Scientist: The target is a recombinase family protein from Runella, possibly just one domain of it: MRIVGFTREISEPFEKSAIQAITDEIVIGGSGDLEKTVESLQAGDSLVIYKLFRLGNHLSIINRNVRLVIDKGIILKSLTEGIDSSTPDGKRQIELITHLALQTTEESVRSLTQGRKAAVEKGVKLGPQKGTLYKFQDIAEQVYQMYLTKQHTMEEIRTHFGIGSRGTVYKIIKLFENPPGDGG

The starting binder is a 68-residue minibinder: MKEEKEKELELLLKILDMLIYGFKEIFEEFKKNPDNPKARKEAKKNMKFLIKEMIRALKKIKEVIEEE

The predicted pose of the binder on its target:
Amino acid sequence: MRIVGFTREISEPFEKSAIQAITDEIVIGGSGDLEKTVESLQAGDSLVIYKLFRLGNHLSIINRNVRLVIDKGIILKSLTEGIDSSTPDGKRQIELITHLALQTTEESVRSLTQGRKAAVEKGVKLGPQKGTLYKFQDIAEQVYQMYLTKQHTMEEIRTHFGIGSRGTVYKIIKLFENPPGDGG
Amino acid sequence: MKEEKEKELELLLKILDMLIYGFKEIFEEFKKNPDNPKARKEAKKNMKFLIKEMIRALKKIKEVIEEE
């Protein structure tokens, strides 16, 4: 089982030594180096960082990178927050981060498009709808949260929300995985 | 307040602290790059997004306190 540390070129005092107390394998770099590191890791491996802000500059980007790590079965440990994704407390904190990030991203997408319908139409078209209670705009966060549990197939998610195709579910997921900037 | 809700509030406060500290770090980087308009624009964009995220965290904290 590999344990790999990741940090940025600009780091806090003692950040590297805190990671070195856990592992000698430390990658220093940017977003591309993080992606390469995650690609090289396997389920059961660990990624150790000093703080969550080494994964991005705001919560939505941080959450996206947290999801990439955890969805691959990699254990994430973030030292200053005391997060360990293998523990119930770590999982709960990550779920809260995800919830806040999704709400912020959904609001930003709606604002950017100025379309009271735009987030739904941009990435998602419904096939036959099974009820009027589920609009893409109203359910997109819930779809993404269900996807993030990794306890459900795309077909299970599709059926649960009454969505016409798995491609539509995928488009909703990609909208949240690639959050827009604030200004658009 | 139940123990579960108290734990949730503790986690939300840690998240808020994290966001505030992250904002301060980005603002320091913004100030250190007076001659790099691309970097300053990116920092400002990130700070704006962080403000929205802090507002969402505060709203969740308020919700938890009011749930009794």

Where do they meet?

Colleague: Binder helix 1 lies along the target's hydrophobic L52, F53, L59, L96 and L100, while helix 2 crosses the loop holding N57 and H58. All structures and binding outcomes here come from computation, not measurement. Each mutant is compared with the parent, the best design so far.

Scientist: What about K to Y at binder position 7, with K to R at 45?

Colleague: Predicted affinity is lower. The parent's K7 forms a salt bridge with target D89, and its K45 touches target G181. Tyrosine cannot keep that charge pair, but the mutant has no reliable placement, and either edit could be responsible.

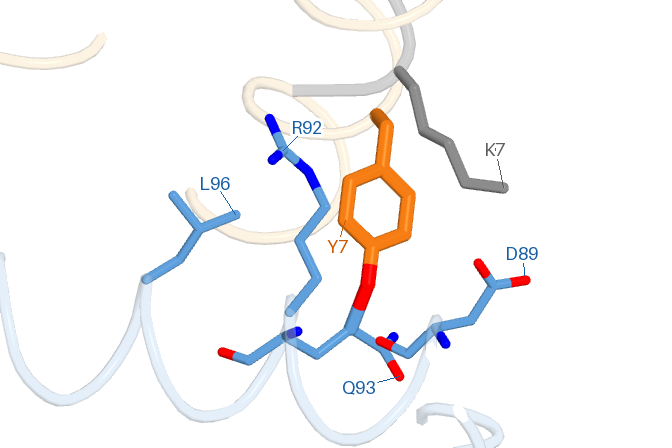
K to Y at 7 near D89 and R92, with the old side chain gray, the new orange and target residues blue. Dashes in these pictures mark polar contacts in a single prediction; the text counts only contacts that most of the models share.

Scientist: M to A at 18, in helix 1?

Colleague: That is predicted to diminish binding greatly. M18 nestles against target L52, F53 and E81. No dependable pose emerges, but alanine probably leaves this largely greasy patch unfilled.

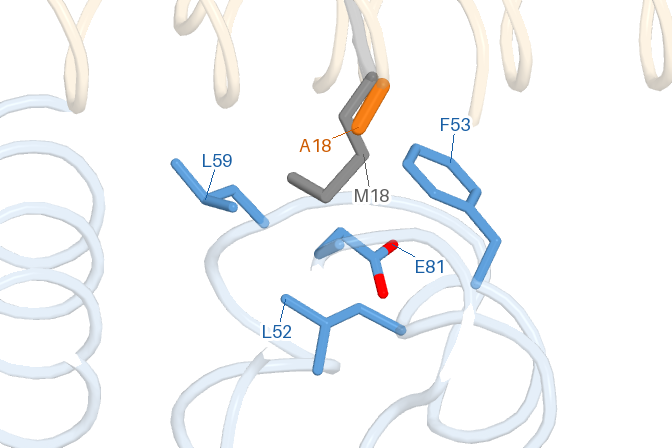
M to A at 18, overlaid on the parent's pose, near L52, F53 and E81.

Scientist: K to I at 14?

Colleague: The calculation strongly disfavors it and leaves the pose uncertain. K14 only grazes target E81 and Q93, so contacts explain little. Perhaps lysine suits those polar neighbors better.

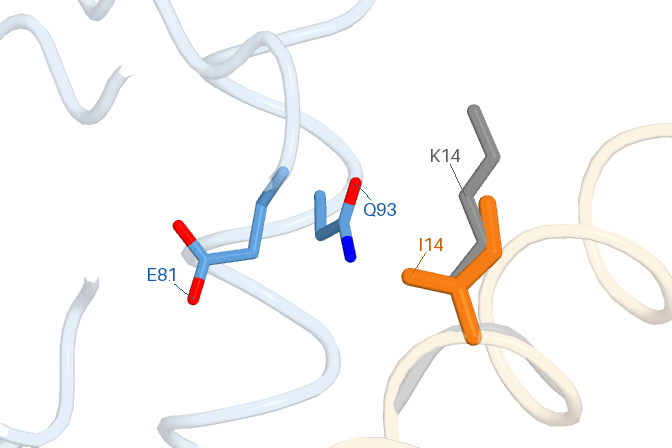
K to I at 14, overlaid on the parent's pose, near E81 and Q93.

Scientist: In helix 2, F to S at 49 with A to D at 57?

Colleague: Predicted affinity is much lower, with no trustworthy pose. F49 rests against target H58, S60 and T104, and A57 brushes target L100. Lost bulk or a charge beside leucine could each hurt.

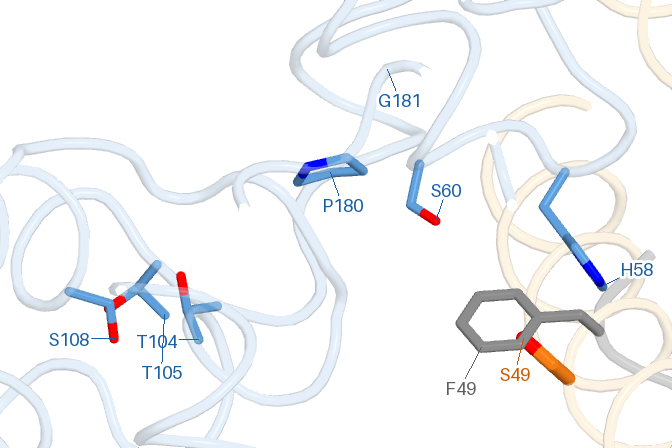
F to S at 49, near H58, S60 and T104.

Scientist: L to V at 50?

Colleague: It is disfavored by the calculation. L50 contacts target F53 and H58. Valine may fit this starting pose poorly, though the mutant's placement is too uncertain to tell.

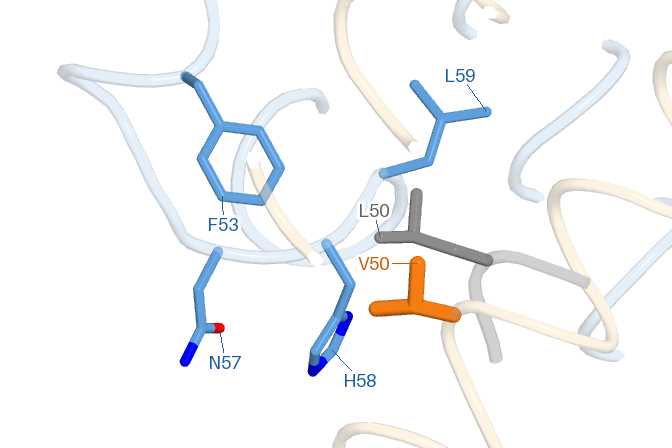
L to V at 50, near F53 and H58.

Scientist: And I to Y at 26, K to I at 45, L to M at 50 and R to Y at 56?

Colleague: Together they are predicted to boost binding, and this becomes the parent. The pose shifts. Where I26 simply touched target N57, Y26 hydrogen-bonds to it and reaches P180. I45 leaves G181 for the target's Q137, A140, L175 and F176, a largely nonpolar surface suited to isoleucine. M50 keeps H58 but loses F53. Y56 replaces a salt bridge to target E107 with a hydrogen bond and lies against Q103 and T104. No edit can be credited alone.

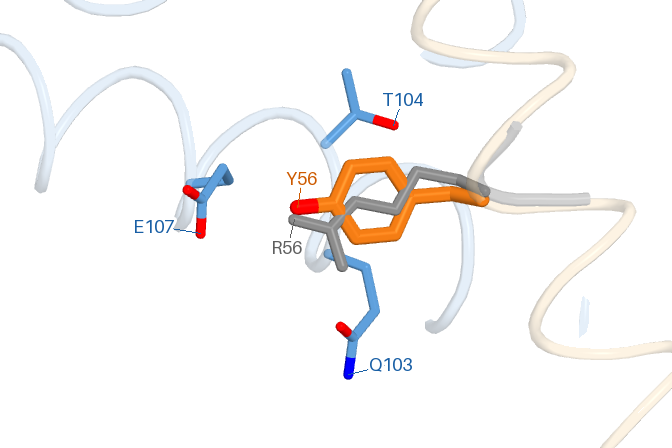
R to Y at 56, with the old binder overlaid on the new pose, near Q103, T104 and E107.

Scientist: K to D at 41 with E to D at 53?

Colleague: Predicted affinity is lower. As the pose moves, binder residue 41 trades target L133 and Q137 for Q151. D53 keeps a hydrogen bond to the target's L59 backbone but loses E53's bonds to H58 and the S60 backbone, plausibly because aspartate is shorter.

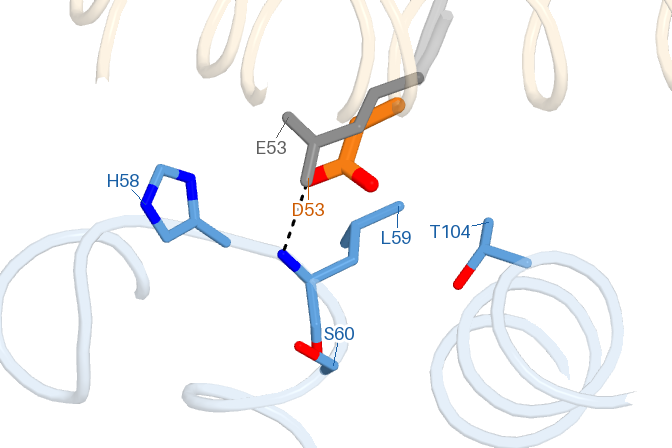
E to D at 53, near H58, L59 and S60.

Scientist: L to R at 11, Y to L at 26, E to T at 29 and E to D at 42?

Colleague: These are strongly disfavored by the calculation, which finds no settled pose. The parent's L11 sits against target E81, Q93 and L96, where arginine may be hard to bury. Leucine cannot make Y26's hydrogen bond, and shortening E29 and E42 might cost their contacts with target P180 and L175.

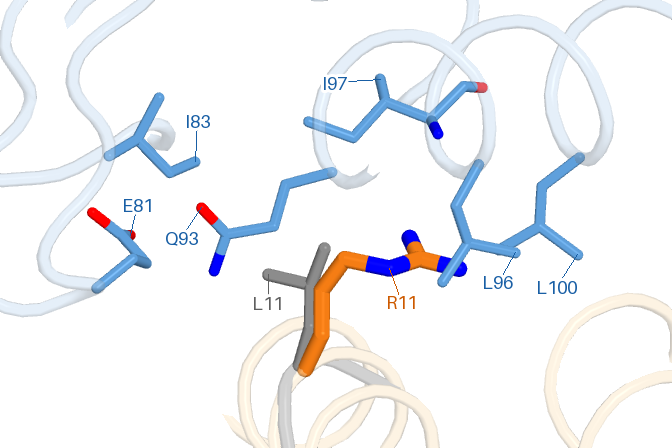
L to R at 11, overlaid on the parent's pose, near E81, Q93 and L96.

Scientist: F to L at 49?

Colleague: Predicted affinity is higher, and the edit is carried forward. The parent's F49 touches target H58, E141, Y144, Q145 and F176. Leucine keeps H58, E141 and F176, so a smaller hydrophobe may fit more comfortably despite touching less.

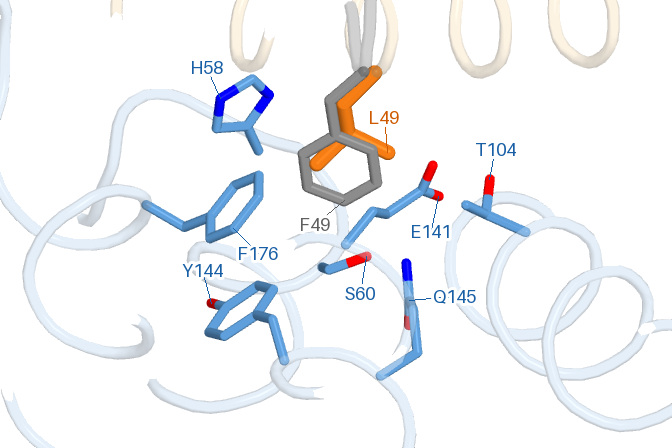
F to L at 49, near H58, E141, Y144 and F176.

Scientist: K to E at 7, E to R at 8, L to V at 11 and L to E at 19?

Colleague: The set is predicted to diminish binding sharply, and the pose is unresolved. E7 would repel target D89, K7's partner. The parent's E8 and L11 both lean on target L96, and changing L19 puts a charge near target L59. Any of these could matter.

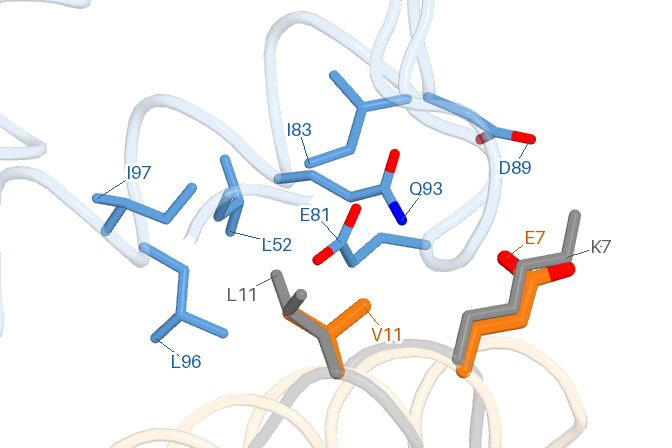
L to V at 11 and K to E at 7, overlaid on the parent's pose, near D89, Q93 and L96.

Scientist: M to T at 50?

Colleague: Predicted affinity is essentially unchanged, so the parent stays. Threonine only skims target H58, which methionine contacts fully. The pose shifts, and binder Y26 moves its hydrogen bond from target N57 to H58, possibly compensating.

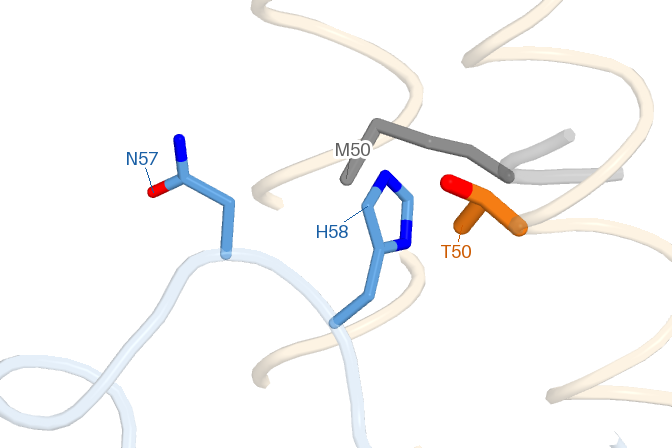
M to T at 50, near N57 and H58.

Scientist: L to R at 11 with E to D at 53?

Colleague: Predicted affinity is far lower, without a credible pose. Arginine may disrupt L11's fit against target L96, while aspartate may miss E53's bond to target H58. Their effects cannot be separated.

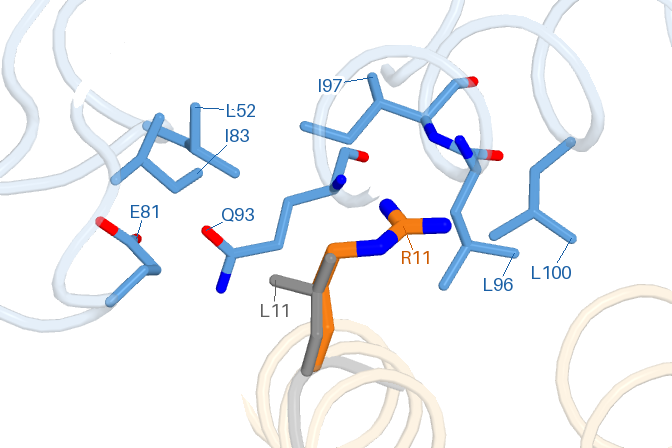
L to R at 11, overlaid on the parent's pose, near E81, Q93 and L96.

Scientist: E to D at 4, E to Q at 8, E to D at 29 and K to R at 52?

Colleague: The calculation disfavors them. D4 and R52 preserve salt bridges to target R92 and E141, and R52 adds a hydrogen bond to S108. But Q8 loosens from target L96 and D29 loses target P180, so the lost packing may outweigh that bond.

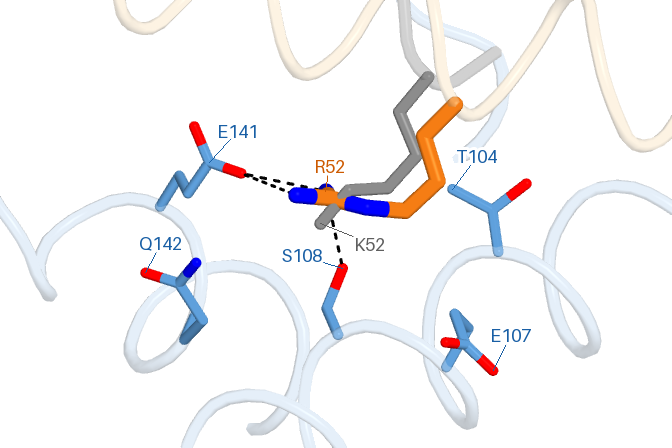
K to R at 52, near T104, S108 and E141.

Scientist: L to F at 12 with E to Y at 42?

Colleague: This pair is predicted to diminish binding. F12 touches target L96 and L100 just as leucine does. Y42 loses E42's contact with target L175, and binder I45 slips from Q137 and A140. The rings apparently add no useful surface.

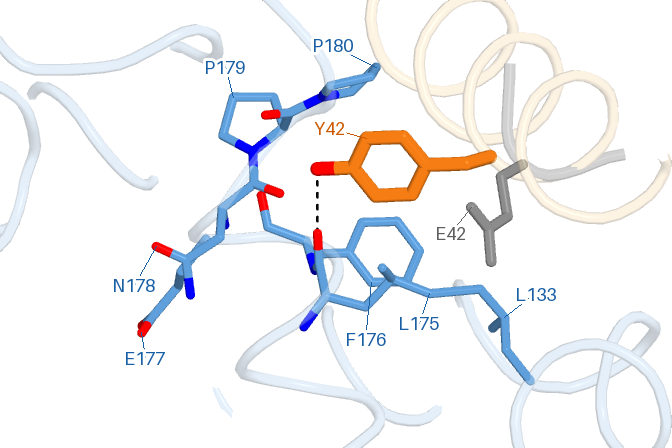
E to Y at 42, near L175 and F176.

Scientist: M to L at 50 with K to S at 60?

Colleague: Predicted affinity is much lower, and the pose shifts. L50 keeps target H58 and adds F53, but S60 hardly reaches L100 or Q103. The parent's K60 lies across target L96 and L100, so losing its long hydrocarbon stem may be the cost.

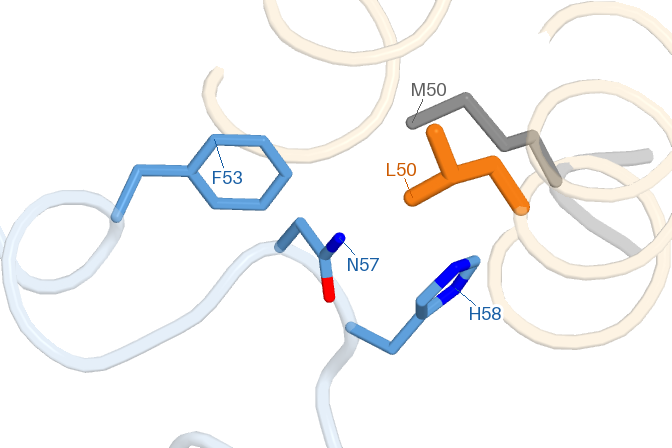
M to L at 50, near F53 and H58.

Scientist: Y to S at 56 with A to V at 57?

Colleague: The calculation favors this mutant, making it the parent. S56 gives up tyrosine's packing against target Q103, T104 and E107, and hydrogen-bonds to Q103 and the L100 backbone. V57 settles against L100, which alanine scarcely reaches. A short polar group and a larger hydrophobe seem to suit this spot, though neither is tested alone.

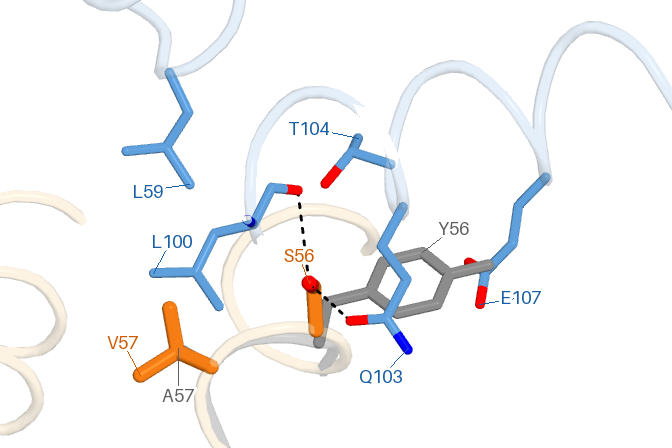
Y to S at 56 and A to V at 57, near L100, Q103 and T104.

Scientist: Y to L at 26, E to I at 29, E to D at 53 and L to K at 58?

Colleague: Predicted affinity is lower. L26 and I29 touch target P180 but lose the parent's hydrogen bonds to N57 and the G181 backbone. D53 bonds to target T104 in place of H58. Binder position 58 stays clear of the target either way. The lost polar anchors are a plausible cause.

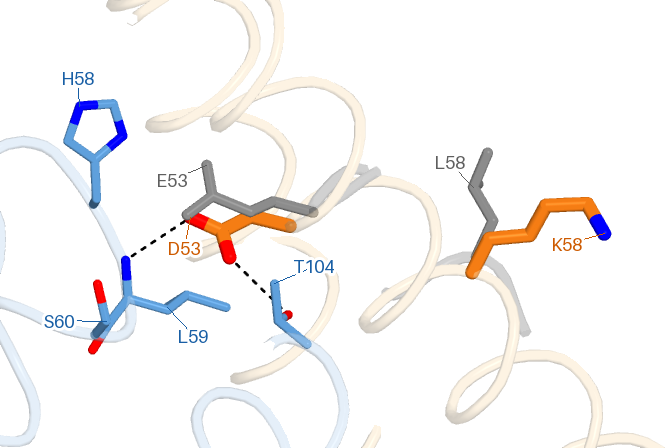
E to D at 53 and L to K at 58, with target H58, L59 and T104.

Scientist: Y to I at 26 with K to F at 60?

Colleague: They are predicted to diminish binding greatly. F60 adds target L100 to lysine's contact with L96, but I26 loses tyrosine's hold on N57 and P180. The pose shifts, pulling binder E42 and I45 off target L175. Those losses presumably outweigh the ring's gain.

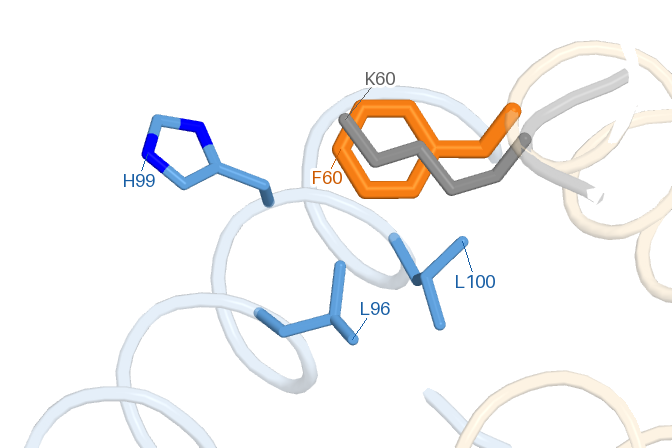
K to F at 60, near L96, H99 and L100.

Scientist: Which design is best overall?

Colleague: The one carrying Y26, I45, L49, M50, S56 and V57, with a confidently modelled interface and predicted affinity far higher than at the start: MKEEKEKELELLLKILDMLIYGFKEYFEEFKKNPDNPKARKEAKINMKLMIKEMISVLKKIKEVIEEE

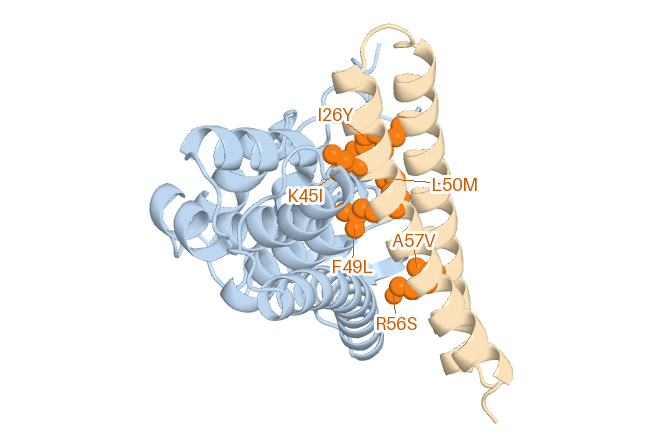
The final complex, with the target pale blue, the binder pale orange and changed side chains as orange spheres.

Scientist: What does this target want from a binder?

Colleague: The predictions favor hydrophobic side chains along its greasy face: binder M18 against F53, L11 and L12 against L96, and V57 against L100. They also favor medium-sized aliphatic residues, I45 and L49, toward target L175 and F176. Binder position 50 accepts methionine or threonine.

Around that core, the favored polar pairings are binder Y26 with target N57, E53 with H58 and the L59 backbone, S56 with Q103, and K7 with D89. Lysine is worth keeping at 14 and 60.

Single edits argue against alanine at 18, isoleucine at 14 and, in the starting pose, valine at 50. Arginine at 11, aspartate at 53 and replacements for Y26 are repeatedly disfavored too, though always alongside other edits, so those warnings are less certain.